# A nanobody against a Proteinivorax DUF3343 protein

A glutamate in a loop of the DUF3343 domain-containing protein from Proteinivorax sat in the middle of the site studied here, between a leucine-bearing helix and a strand. Structures and outcomes alike were computed, and none was checked by experiment.

Target sequence: MKKKLLITFPTTYDSIKAEEVLKQHDVSLRVRPVPREISSDCGLAIQCELDIEEQALRFLKENEVEVEGIHYI

Starting nanobody: QVQLVESGGGLVQPRGSLRLSCAASGFTYFIARMSWYRQAPGKEREMVSTIYWFTGRKNYSDSVKGRFTISRDNAKNTVYLHMNSLKPEDTAVYYCNAKVGNENPWGQGTQVTVSS

The predicted pose of the binder on its target:
């Protein structure tokens, strides 16, 4: 499976903090606009490799970053 | 298909209490959040409270802070709204809403009436 992980957030603050947290743990990521297929609202999402999913979500939860969606693109 | 079922509404006296329940079923996706909304006659539907599944973060509208508490039971995929110190202004149909994948399903609503 060659899909990527896309994480979406309920607020801009959560997306910004997520980027900071994941970079501090050396997670390779790309910040991108939320695809319209997923949400009609403006927002930022984090794209990263699928194999890091468990670790990325753990880092986010430990730092009280709220997540709104988890998608495989 | 995702279904939300509300229960617990009824008639209550001012300063009374009620507990609403919303059970979610029929989904294969991550539940991101569940929310309570309410709509009084002649008014727009308004958010009352939200609980997020990932961290458990909770939000309340200013009109219910300190009186209402949202909680969840992850094993049952159920959210509760504990309503205390009820006022006639709380009279409305209360609706459950969720975000599940790309869907935002609504329940059919449960009537709460606070008699003066």
């Amino acid at each position: 499976m060659k899909k990527k992980l896309l994480i979406t957030f309920p607020t801009t603050y959560d997306s910004i903090k997520a980027e900071e947290v994941l970079k501090q743990h050396d997670v390779s990521l790309r910040v991108r606009p939320v695809p319209r297929e997923i949400s009609s609202d403006c927002g930022l999402a984090i794209q990263c490799e699928l194999d890091i999913e468990e670790q990325a979500l753990r880092f986010l939860k430990e730092n009280e970053v709220e997540v709104e969606g988890i998608h495989y693109i | 298909q995702v279904q939300l079922v509300e229960s617990g509404g009824g008639l209550v006296q001012p300063r009374g209490s009620l507990r609403l329940s919303c059970a979610a079923s029929g989904f294969t996706y991550f539940i991101a959040r569940m929310s309570w909304y309410r709509q009084a006659p002649g008014k727009e539907r308004e958010m009352v409270s939200t609980i997020y599944w990932f961290t458990g973060r909770k939000n309340y509208s200013d009109s219910v802070k300190g009186r209402f508490t949202i909680s969840r039971d992850n094993a049952k995929n159920t959210v509760y709204l504990h309503m205390n110190s009820l006022k006639p202004e709380d009279t409305a149909v209360y609706y459950c809403n969720a975000k599940v994948g790309n869907e935002n399903p609504w329940g059919q609503g449960t009537q709460v009436t606070v008699s003066s």

Numbering is sequential along each chain and follows no antibody scheme. The central glutamate, target E66, touched Y52, F54 and T55 in CDR2, the binder's second recognition loop. Nearby, binder R57 paired with target D14. Along the strand, binder F30 met target G69, while binder A32 and K99 met target E68. All substitutions were in the binder, and each variant was built on the running best.

## CDR2 and the target's acidic side chains

The predicted outcome of F54Y for engagement of the target was a large loss. Binder F54 had rested against target L57, L60, K61, E66 and V67, and the variant could not be placed reliably. Tyrosine's extra hydroxyl may have been too bulky or too polar for this largely hydrophobic patch.

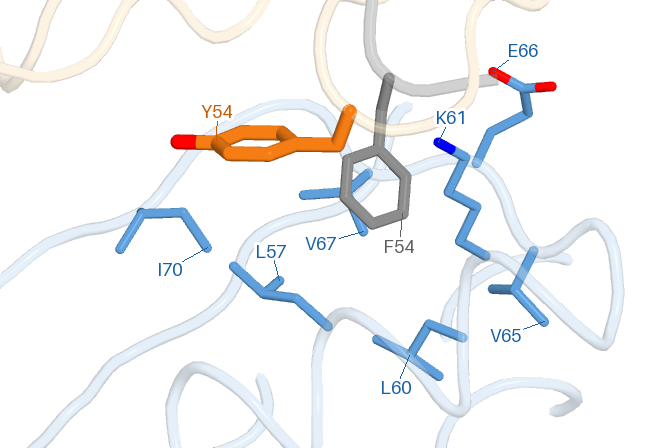
F54Y, with the old side chain in gray, the new in orange, and target residues including L57, L60, K61 and V67 in blue. In every panel, a dashed line is a polar contact in that particular model; the text goes by what most predictions agree on, which may be fewer bonds.

Modeling suggested that, upon R57K/K99H, the binder lost affinity. Binder position 57 gave up its salt bridge to target D14 and its hydrogen bond to the E64 backbone, and position 99 let go of target E68. New contacts, including a salt bridge from binder R33 to E68, apparently did not compensate. Either substitution could have been responsible.

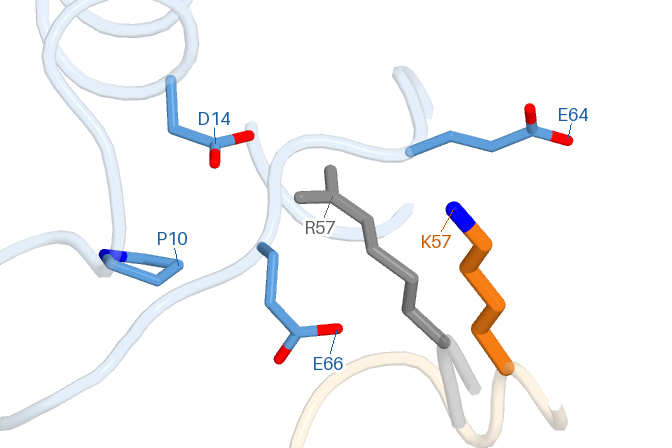
R57K beside target P10, D14, E64 and E66.

Due to R33K/K99N, the predicted interaction was reinforced, and this variant became the running best. Binder R33 had lacked a steady partner, but K33 lay against target E68 and formed a salt bridge with it. Binder N99 hydrogen-bonded to the backbone of that glutamate, where K99 had only packed. The whole binder also shifted, bringing its Y29 onto target E53 and L57 and drawing its F54 off L57. Holding E68 by both side chain and backbone plausibly helped, although neither substitution was tested alone.

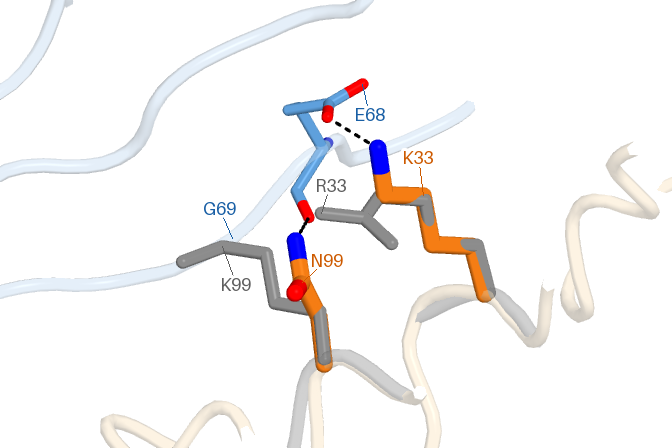
R33K/K99N near target E68 and G69, with the old binder laid onto the new pose.

## CDR1 and its neighbors along the helix and strand

The Y29M/A32N variant was expected to bind far more weakly than the running best, and it found no dependable pose. Methionine could not reproduce the hydrogen bond from binder Y29 to target E53. Binder A32 had only grazed target E66 through G69, where a larger, polar asparagine may have lacked room.

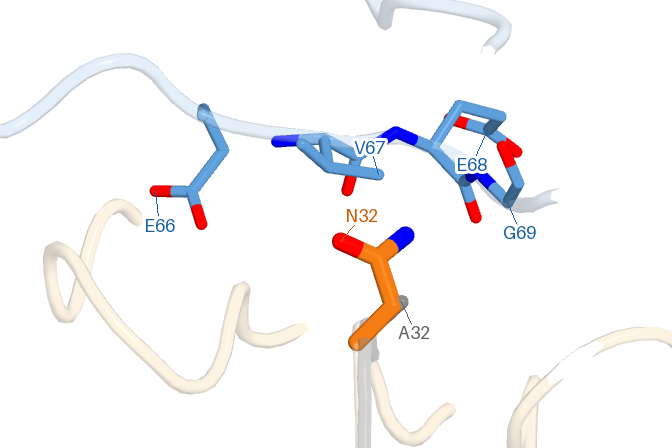
A32N beside target E66 through G69, laid onto the earlier pose.

For K33N/F54Y, the computed outcome was a large loss of engagement, with the binder's placement left uncertain. The pair removed the charge that binder K33 had offered target E68 and again put a hydroxyl near target K61 and V67. F54Y had already fared badly alone, so the cost of K33N remained unclear.

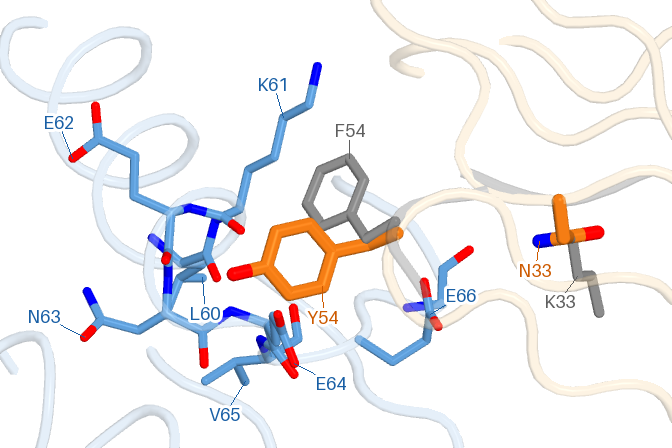
K33N/F54Y near target L60, K61, E66 and E68, laid onto the earlier pose.

Upon Y29S/K58T, the binder gained modeled affinity, and both substitutions were carried forward. Binder Y29 had touched target E53, L57 and I70, whereas serine merely brushed E53. Binder position 58 had no steady contact before or after. The contacts did not explain this gain, but they suggested that the tyrosine's hydrogen bond was dispensable.

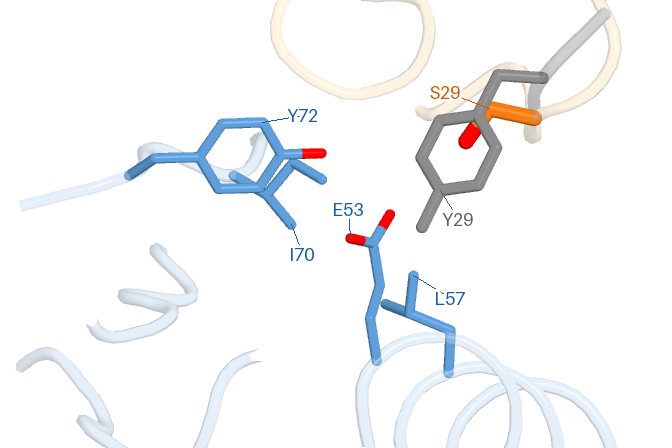
Y29S beside target E53, L57, I70 and Y72.

## The flanks of the site and the strand backbone

With N102D, the predicted interaction was essentially undisturbed, and the running best kept N102. Both side chains lay against target I70 and Y72. They are nearly identical in shape, so this edge seemed to tolerate the added charge.

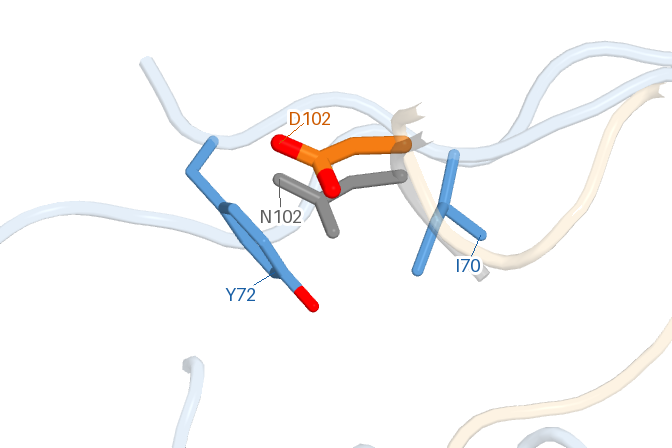
N102D against target I70 and Y72.

The R57L variant was predicted to bind much more weakly than the running best. Leucine could not replace the salt bridge from binder R57 to target D14, and no convincing pose emerged. As a lone substitution, it pointed to the value of a long, positive side chain here.

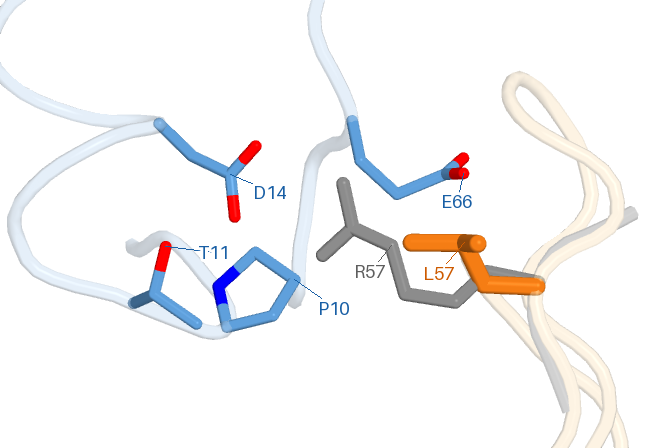
R57L near target P10, T11, D14 and E66, laid onto the earlier pose.

The modeled result of A32P/N99D was a steep loss of engagement, without a reliable pose. Binder A32 had by now settled against target V67, and binder N99 held the backbone of target E68. Proline may have distorted CDR1, while aspartate lacked asparagine's hydrogen-bond donor and brought negative charge toward a glutamate.

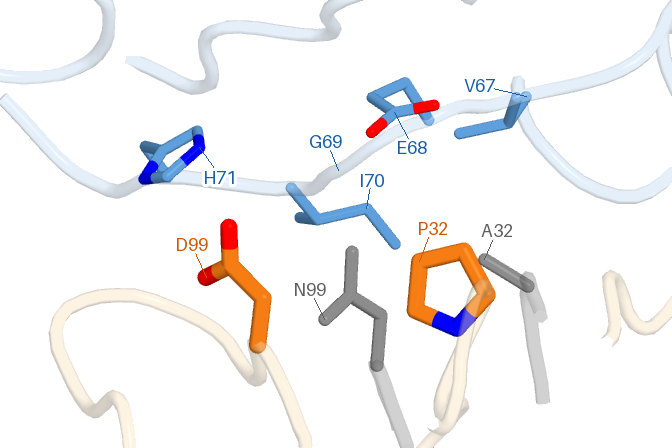
A32P/N99D along target V67 through H71.

## The patch between helix and loop

Modeling suggested that, upon F54E, the binder lost much of its affinity. Binder F54 had leaned on target K61 and V67, and its replacement left the pose unresolved. Although K61 offered an opposite charge, stripping water from a carboxylate among hydrophobic neighbors was probably too costly.

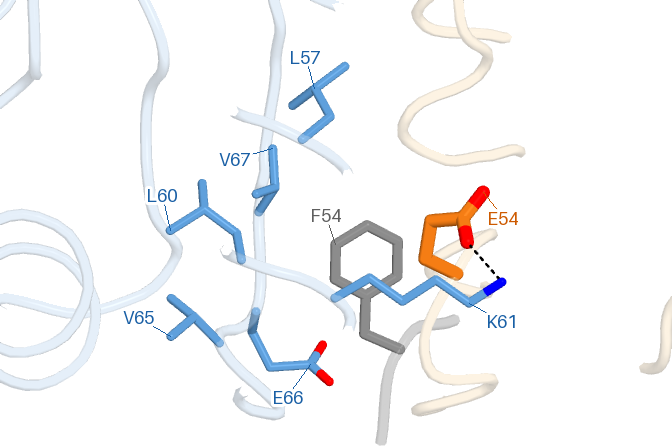
F54E among target L57, L60, K61 and V67.

Due to F54L, the computed interaction was greatly reinforced, giving a new running best. Leucine kept the contacts with target K61 and V67 and the backbone hydrogen bond to E66, and it also reached target L57 and L60. A compact aliphatic side chain seemed to fit against the helix better than a flat ring. Elsewhere, binder S29 met target Y72, binder A32 met target G69, and binder N102 traded contact with target I70 for a hydrogen bond to the Y72 backbone.

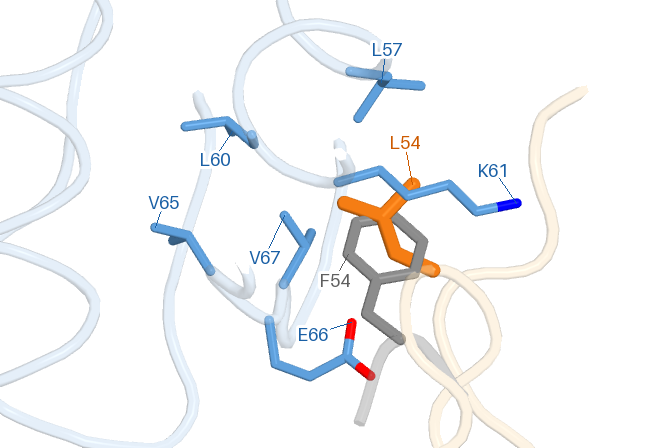
F54L among target L57, L60, K61 and V67.

## The strand and the adjoining helix

The K33R/G101I variant was expected to bind more weakly than the running best. Binder R33 kept the salt bridge to target E68 but lost lysine's close packing. Binder I101 lay against target I70 and Y72, which glycine had only skimmed, and CDR3 gained hydrogen bonds. However, binder S29 and A32 lost their contacts with target Y72 and G69, so the gains in CDR3 may have come at CDR1's expense.

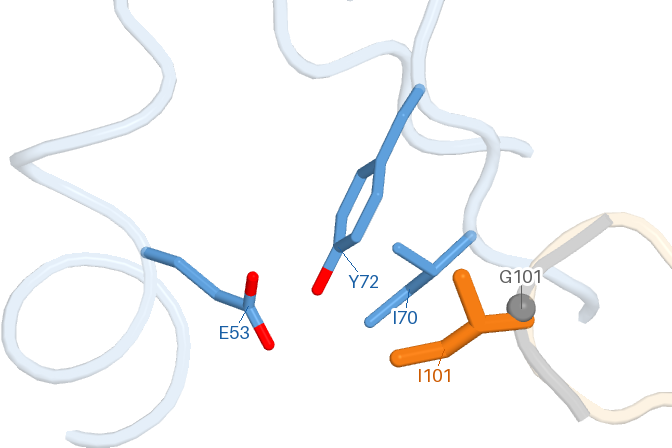
G101I near target E53, I70 and Y72.

The predicted effect of F30I/N102Y on engagement was a large loss, and the variant had no trustworthy pose. Binder F30 had spanned target L57 and I70, while binder N102 had bonded to the backbone of target Y72. Isoleucine may have been too short for the first role, or tyrosine too large for the second.

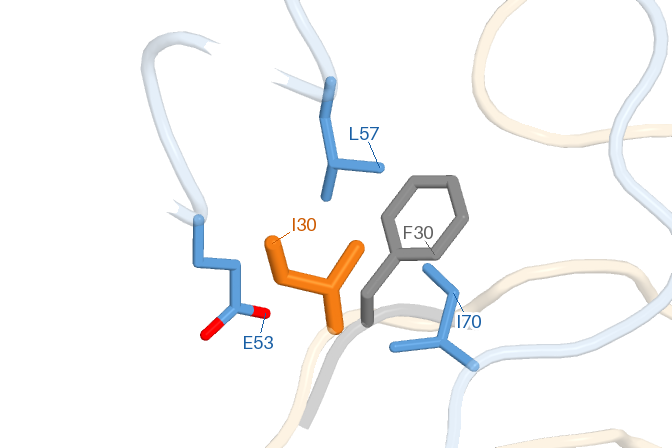
F30I beside target E53, L57 and I70.

Upon S29Y/L54F, modeled affinity fell sharply. Binder Y29 regained its hydrogen bond to target E53, but binder F54 lost leucine's contacts with target L57 and L60. This double reversion agreed with the earlier gains from smaller side chains at these positions.

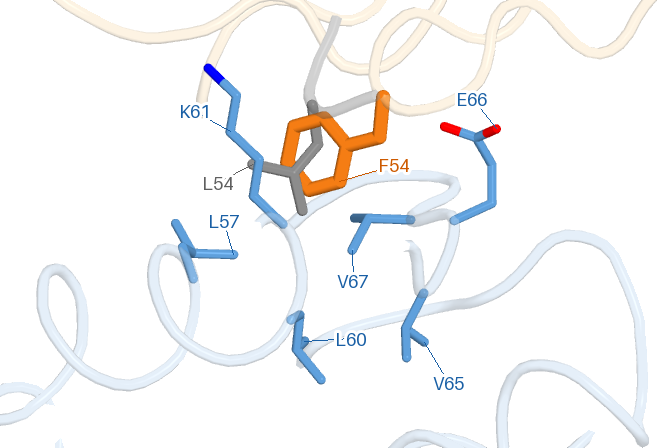
L54F among target L57, L60, K61 and V67.

## Around the central glutamates

Due to Y52H/N99R, the predicted interaction was severely undermined, leaving no credible pose. Binder Y52 had touched target P10, E66 and E68 and hydrogen-bonded to E68. Histidine may have fallen short of those partners, and arginine was perhaps too long to copy binder N99's bond to the target backbone.

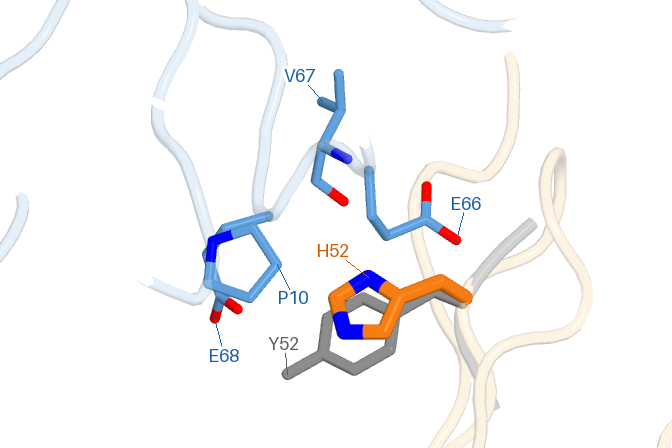
Y52H near target P10, E66, V67 and E68, laid onto the earlier pose.

The L54I/N99K variant was predicted to bind far more weakly than the running best. Binder I54 held target K61 and V67 but missed L57 and L60, possibly because isoleucine branches closer to the backbone than leucine. Binder K99 touched target G69 and H71 in place of bonding to the E68 backbone. Either change could have explained the decline.

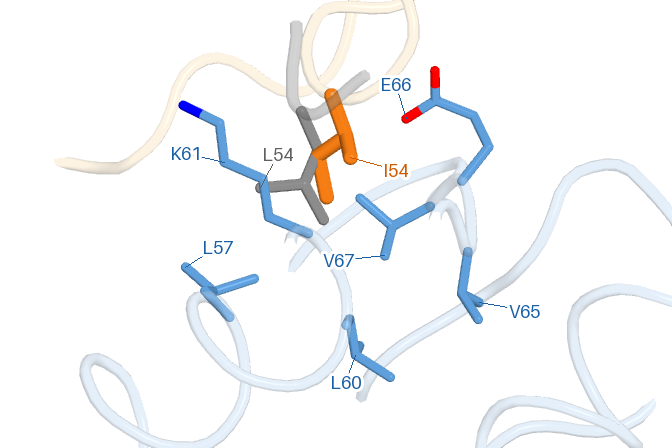
L54I among target L57, L60, K61 and V67.

The computed outcome of T55R/N99G was a large loss of engagement, with no settled placement. Binder T55 had nestled against target E64 and E66 and hydrogen-bonded to E66. Arginine suited their charge but perhaps not the space, while glycine removed binder N99's amide altogether.

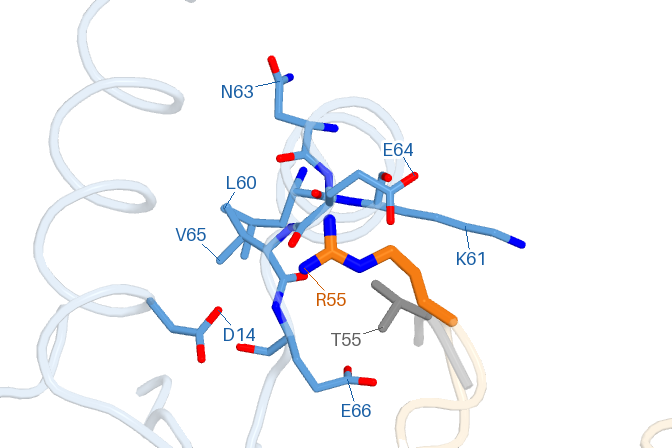
T55R near target D14, E64 and E66, laid onto the earlier pose.

Modeling suggested that Y52V/N102S cost the binder much of its affinity, and the pose became doubtful. Valine lacked the ring and hydroxyl that binder Y52 had presented to target P10, E66 and E68. Serine may also have been too short to reach the backbone of target Y72.

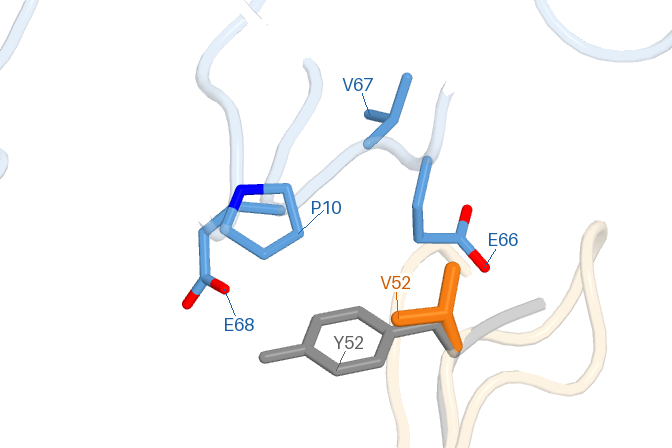
Y52V near target P10, E66, V67 and E68, laid onto the earlier pose.

With S29L/R57L, the predicted interaction was badly undermined, and the binder could not be positioned with confidence. Binder S29 had touched target Y72, and binder R57 had engaged target D14 and E66. Since R57L had been very damaging alone, this variant said little about S29L.

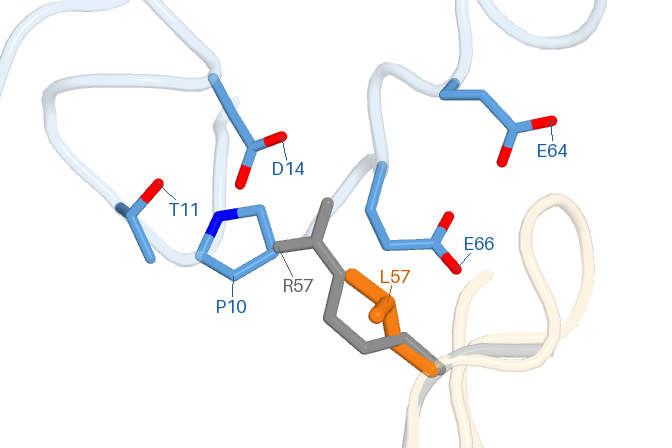
R57L near target P10, D14, E64 and E66, laid onto the earlier pose.

## The whole interface

The best design overall was the F54L variant, which carried Y29S/R33K/F54L/K58T/K99N. Its interface was modeled with confidence, and its predicted binding was far better than that of the starting nanobody.

Final sequence: QVQLVESGGGLVQPRGSLRLSCAASGFTSFIAKMSWYRQAPGKEREMVSTIYWLTGRTNYSDSVKGRFTISRDNAKNTVYLHMNSLKPEDTAVYYCNANVGNENPWGQGTQVTVSS

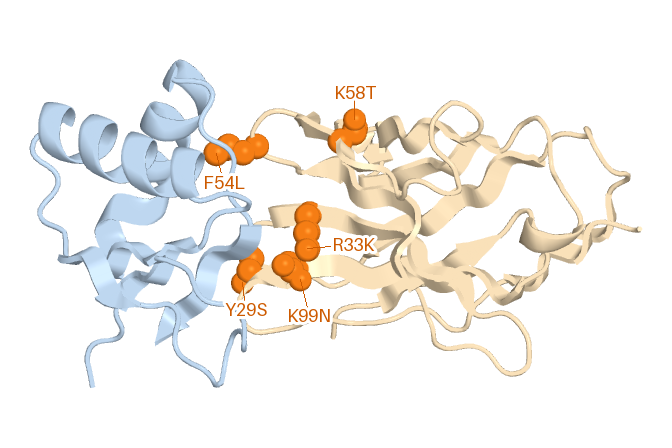
The final complex, with the target in pale blue, the binder in pale orange and the side chains that differ from the start as orange spheres.

The predictions favored leucine at binder position 54, against target L57, L60, K61 and V67, and arginine at binder position 57, paired with target D14. Single substitutions supported both preferences. Paired substitutions suggested, less directly, keeping binder Y52 and T55 around target E66, binder K33 and N99 on the side chain and backbone of target E68, and binder F30 across target L57 and I70. Small residues suited binder positions 29 and 32, and position 102 accepted asparagine or aspartate when they were compared.

The predictions disfavored aromatic or acidic side chains at binder position 54 and loss of the arginine at 57, and every variant that replaced N99 fared far worse. Although the site was rich in acids, positive charge alone did not appear sufficient: the favored side chains also had the length and shape to fit a particular partner.